A nanobody against a TIGR03667 family oxidoreductase

The starting design is a 114-residue nanobody, modelled with all three CDR loops against a TIGR03667 family PPOX class F420-dependent oxidoreductase from Actinomycetota.

Target: MIDERTDLGALVARHLREDRVVWLTTVTPGGAPVPSPVWFWWDGEDTVYVFSLPDTPRTRNIAANGKVSLNFAGDGSGGDIVIVSGVASLEPDDAPVHKLPAYVSKYAWGFERLRIAPEQFAAKYSMPVRIRLTKVRGHK

Starting design: QVQLVESGGGLVQVGGSLRLSCVVSGSLFDIRDVGWYRQAPGKRREMVADISVLGGKKYAGSVKGRFTISRDNAKKTSYLQMNNVKPEDTGVYYCRLGRLRAYWGQGTQVTVSS

In CDR1, I31 rests on target W41, while R32 forms a salt bridge with target E45 and a hydrogen bond to the backbone of target D43. In CDR2, L54 sits among target Y49, F51, D94, A95 and L100, bonding backbone to backbone with A95. In CDR3, the backbones of binder R99, L100 and R101 hydrogen-bond to target E45. Binder K58 and R99 lie near like charges, target R130 and R132 respectively.

All structures and binding changes here are computed predictions, not measurements. Numbering is sequential along each chain, with no antibody scheme. Each step mutates the baseline, meaning the best binder so far.

1. The binder bearing I31F+R32F+S52Y is predicted to underperform the baseline. No reliable pose emerges. Phenylalanine cannot keep R32's salt bridge to target E45, but any of the three new rings could be responsible.

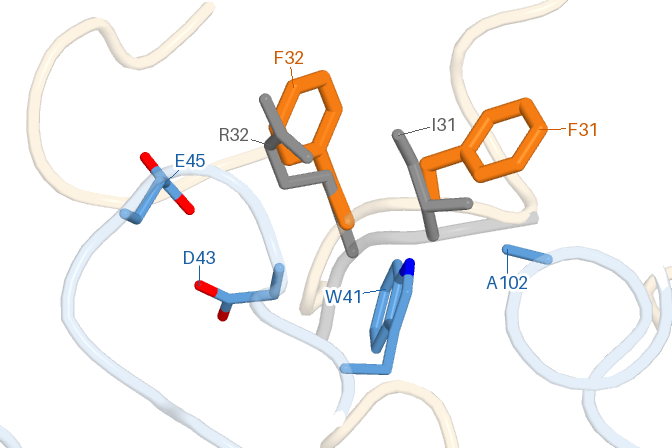
R32F and I31F near target W41, D43 and E45, with old side chains gray, new ones orange and target residues blue. In every panel, a dashed line is a polar contact in that particular model; the discussion ignores those that don't recur across predictions.

2. According to the prediction, the L54D+R99Q variant binds worse than the baseline. Its placement is uncertain. Aspartate would bring a charge against target Y49, F51 and L100, a plausible penalty, though R99Q may also contribute.

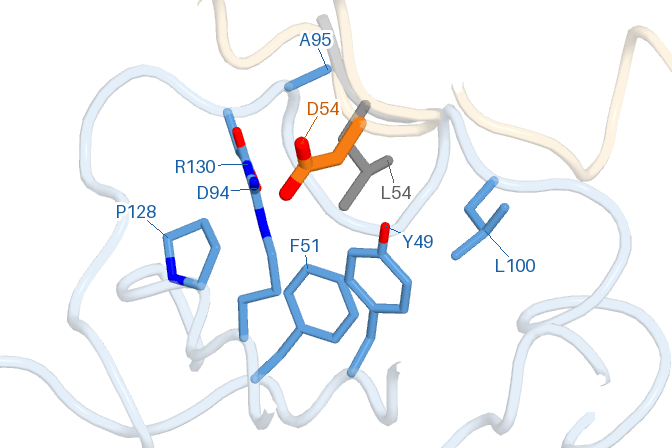
L54D, laid onto the earlier design's pose, among target Y49, F51, D94 and L100.

3. S52T+A102P against the baseline: predicted advantage to the variant, which becomes the baseline. S52 only grazes target D94 and R130, whereas threonine, with its extra methyl, packs against R130. Binder D33 gains a salt bridge to that arginine, and binder R99 loses its packing on target R132. Binder position 102 has no steady contact before or after, though proline might help by stiffening CDR3.

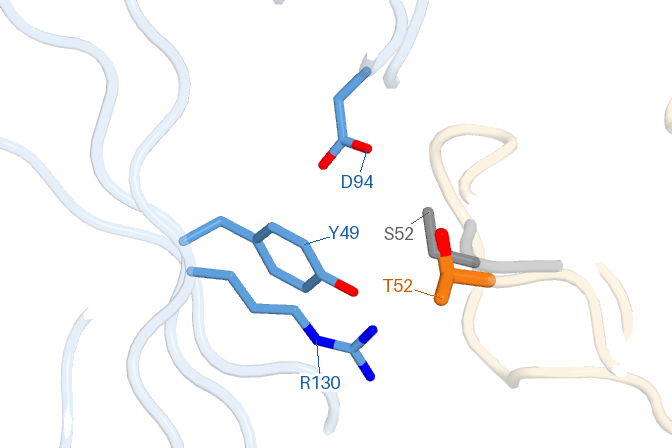
S52T beside target Y49, D94 and R130.

4. The binder bearing R32L falls far below the baseline in predicted binding. The model cannot place it with confidence. Leucine can make neither the salt bridge to target E45 nor the hydrogen bond to target D43, which may matter in this background.

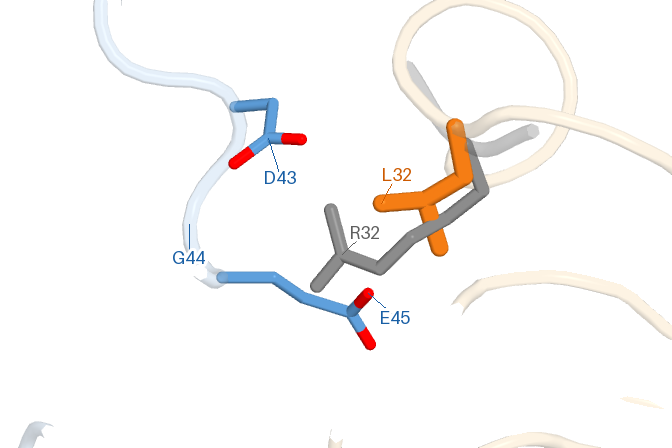
R32L beside target D43, G44 and E45.

5. The prediction has I31L+L54I binding far worse than the baseline. Both swaps preserve size and hydrophobicity, so altered branching may fit poorly against target W41 or the pocket at target Y49 and F51. There is no dependable pose to say which.

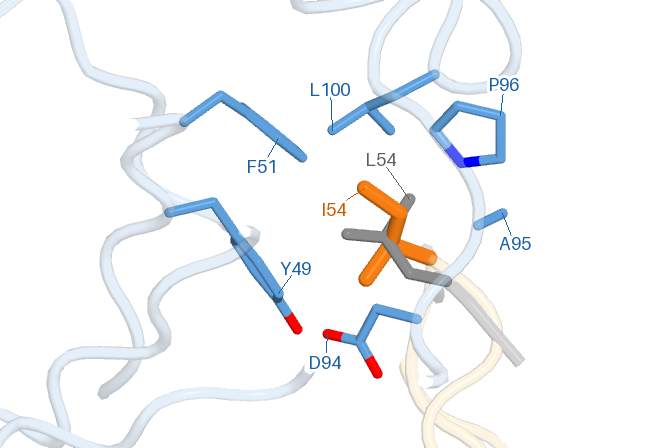
L54I among target Y49, F51, A95 and L100.

6. I31Y+R32Y+T52Y against the baseline: the computed advantage goes to the baseline. Bulky tyrosines replace residues that contact target W41, E45 and R130. Crowding or the lost charge could be the cause, but the binding geometry is unresolved.

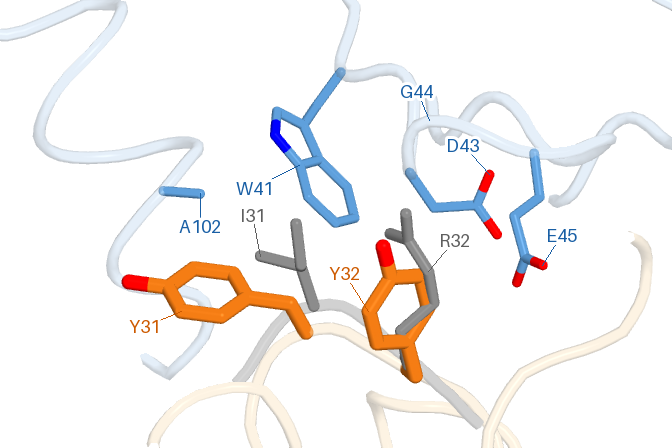
I31Y and R32Y near target W41, D43 and E45.

7. The binder bearing L54W+L100N is predicted to underperform the baseline by a wide margin. It finds no convincing pose. Tryptophan may overfill the pocket at target Y49 and F51, while asparagine replaces a leucine that lies against target M1, E45 and D46.

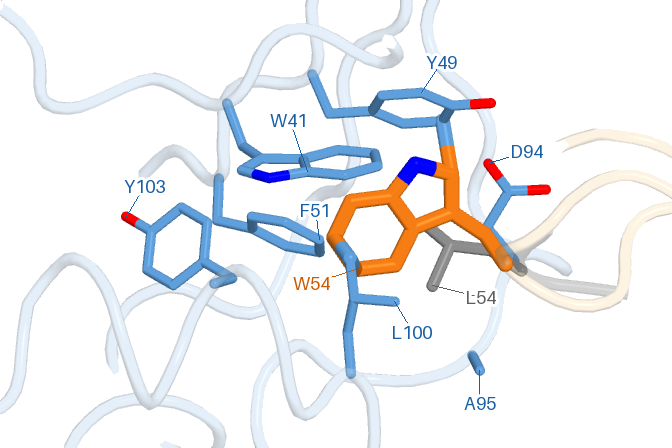
L54W among target W41, Y49, F51 and L100.

8. According to the prediction, the L100T variant binds better than the baseline, and it is carried forward. Threonine gives up contact with target M1, keeps the packing on target D46 and the backbone bond to target E45, and adds another hydrogen bond to E45. A small hydroxyl side chain seems to suit this acidic loop.

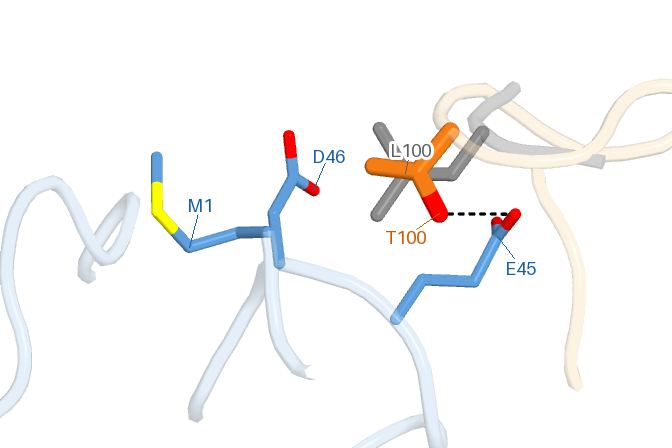
Binder L100T beside target M1, E45 and D46.

9. V53I+G98E against the baseline: a large predicted advantage to the baseline. Beforehand, V53 brushes target Y49 and L100, and G98 brushes target E45. The variant has no trustworthy pose, so repulsion between the new glutamate and E45 is only a possibility.

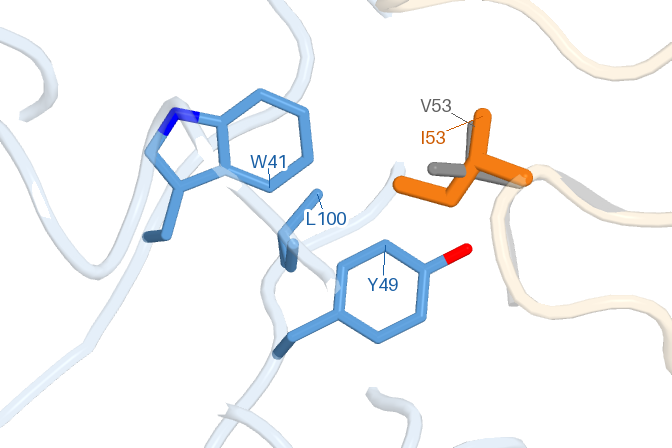
V53I, laid onto the earlier design's pose, near target W41, Y49 and L100.

10. The binder bearing R32L, now alongside T100, again falls far short of the baseline in the prediction. Its position is again uncertain, suggesting that the threonine does not make up for losing arginine's bonds to target D43 and E45.

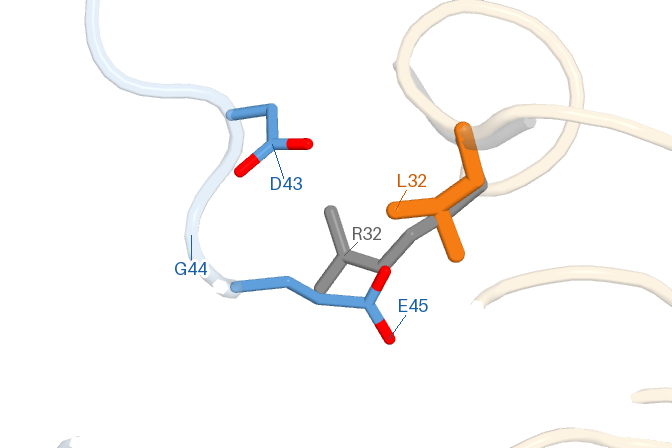
R32L at the target loop of D43, G44 and E45.

11. The prediction has D33T+G55A+R101K binding better than the baseline, and all three are kept. T33 loses the salt bridge to target R130 and only skims target Y49. K101 loses arginine's salt bridge to target D3 but retains the backbone bond to target E45, and A55, like the glycine, makes no steady contact. Binder T52 eases off target R130, while binder V53 settles onto target Y49 and L100. Binder R99 moves away from the like charge of target R130 and packs against target R132 again. This repacking may outweigh the lost salt bridges, but no single mutation can be credited.

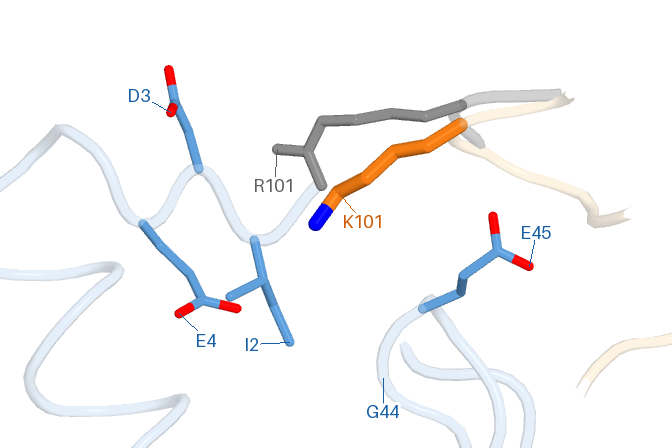
R101K near target D3, E4, G44 and E45.

12. T100F against the baseline: a large computed advantage to the baseline. Phenylalanine lies against target M1, E45 and D46 and keeps the backbone bond, but loses threonine's additional hydrogen bond to E45. As in step 8, polar bonding appears to be worth more here than hydrophobic bulk.

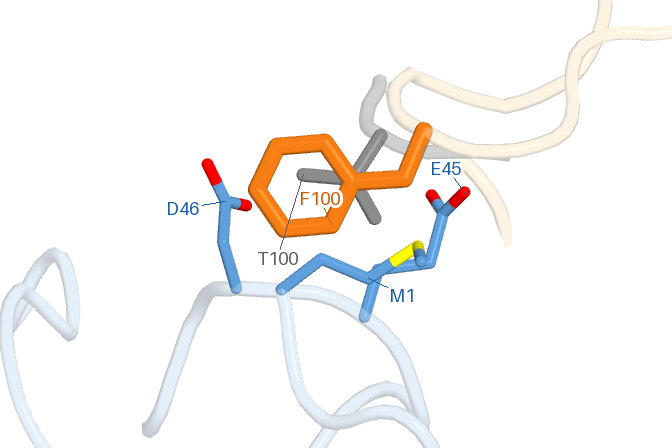
T100F beside target M1, E45 and D46.

13. The binder bearing L54W is predicted to do far worse than the baseline. This isolates one mutation from step 7, and again no reliable pose results. The double ring is probably too large for the space leucine fills among target Y49, F51 and L100.

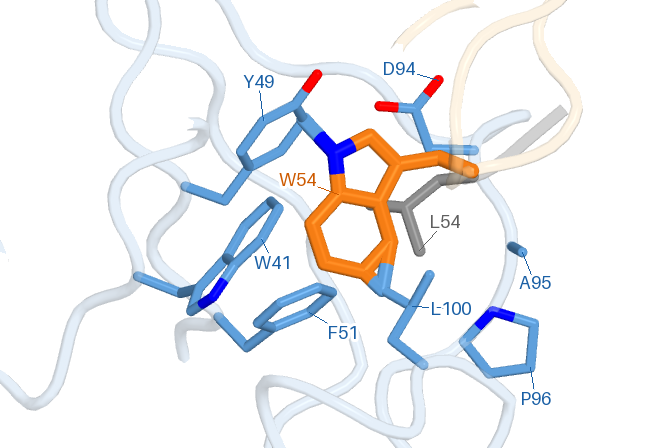
L54W among target Y49, F51, A95 and L100.

14. According to the prediction, V53P+P102N binds far worse than the baseline. P53 only grazes target Y49 and L100, where valine packs, and N102 loses proline's light touch on target E45. Binder R32 also loses its salt bridge to E45, so the disturbance seems to spread beyond the mutated sites.

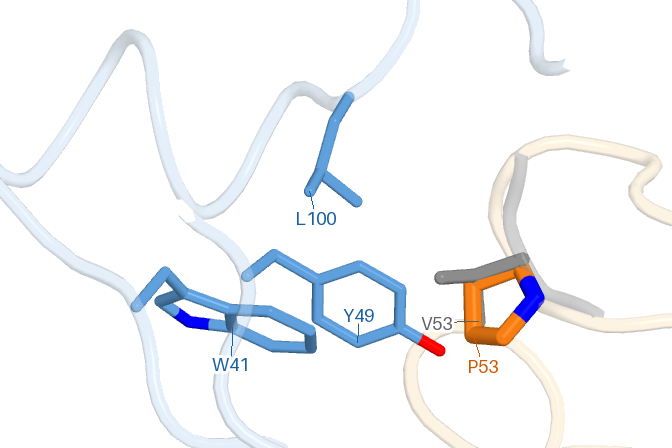
V53P near target W41, Y49 and L100.

15. R32L+V53P against the baseline: roughly a predicted tie, and the baseline stays. L32 rests against target D43 and E45 without arginine's polar bonds, and P53 again has little contact with target Y49 and L100. The contacts do not explain why this pair is tolerated, given steps 4, 10 and 14.

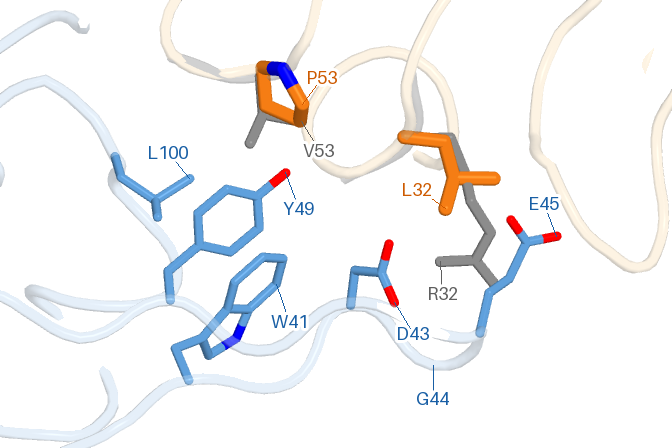
R32L and V53P with target D43, E45, Y49 and L100.

16. The binder bearing V53L+L54I+T100N trails far behind the baseline in predicted binding. It cannot be placed reliably. The mutations alter both residues that meet target Y49 and L100 and remove the hydroxyl near target E45. L54I recurs from step 5, again without being isolated.

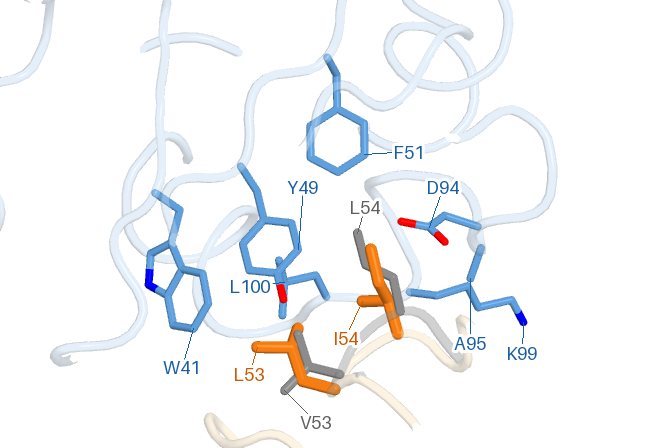
L54I and V53L, laid onto the earlier design's pose, near target Y49, F51 and L100.

17. The prediction has I31V+L54F binding better than the baseline, which it replaces. V31 still rests on target W41. F54 keeps leucine's contacts, including the backbone bond to target A95, and also reaches target V97. A single ring may fill the pocket more fully without tryptophan's bulk, although I31V could share the credit.

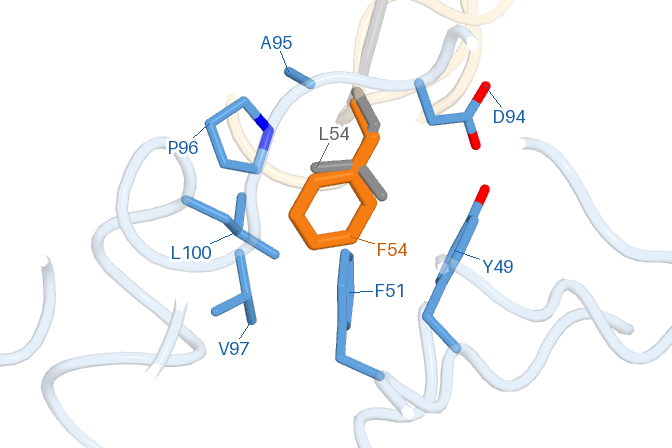
L54F among target Y49, F51, A95, V97 and L100.

18. T52W against the baseline: predicted advantage to the baseline. Threonine lightly touches target Y49, D94 and R130, whereas tryptophan leans on R130. Binder V53 gains contact with target W41 and binder G56 a backbone hydrogen bond to target D94, while binder R99 loses its packing on target R132. These contacts do not clearly account for the decline.

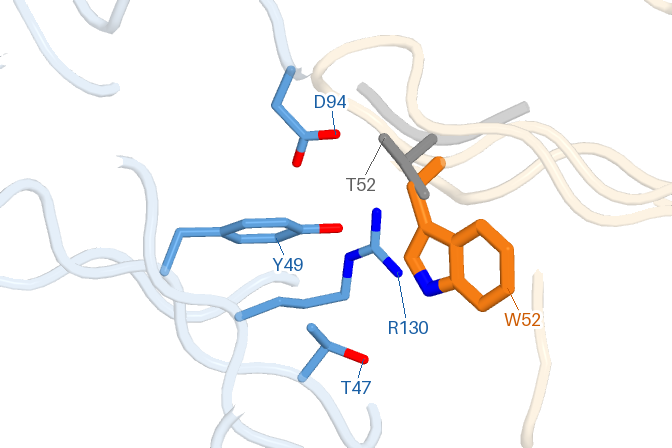
T52W near target T47, Y49, D94 and R130.

The best design is that of step 17, carrying I31V+D33T+S52T+L54F+G55A+L100T+R101K+A102P. It is predicted to bind far better than the start, with a confidently modelled interface.

Final design: QVQLVESGGGLVQVGGSLRLSCVVSGSLFDVRTVGWYRQAPGKRREMVADITVFAGKKYAGSVKGRFTISRDNAKKTSYLQMNNVKPEDTGVYYCRLGRTKPYWGQGTQVTVSS

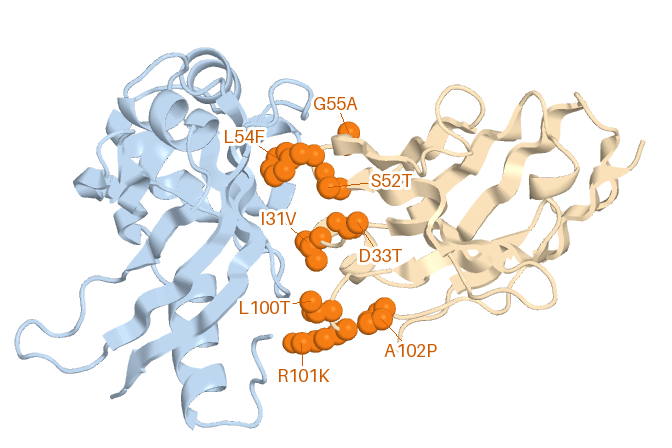
The whole final complex, with the target pale blue, the binder pale orange and side chains that differ from the start as orange spheres.

The predictions favor a binder that holds two patches. At the hydrophobic patch of target Y49, F51, V97 and L100, they favor phenylalanine or leucine at binder position 54, with its backbone bonded to target A95. Valine suits neighboring position 53, and valine or isoleucine at 31 covers target W41.

At the acidic loop of target D43 to D46, they favor CDR3 backbone bonds from positions 99 to 101 to target E45, with a small hydroxyl side chain, threonine, at 100. Binder R32 and R99 supply salt bridges to target E45 and D46 respectively. Arginine is the safer choice at 32, though leucine is tolerated alongside P53.

The predictions argue against tryptophan at binder positions 52 and 54, phenylalanine at 100, and R32L alone. Aspartate or isoleucine at 54, glutamate at 98 and aromatics at 31 and 32 also look unfavorable, but that evidence comes only from combined mutations.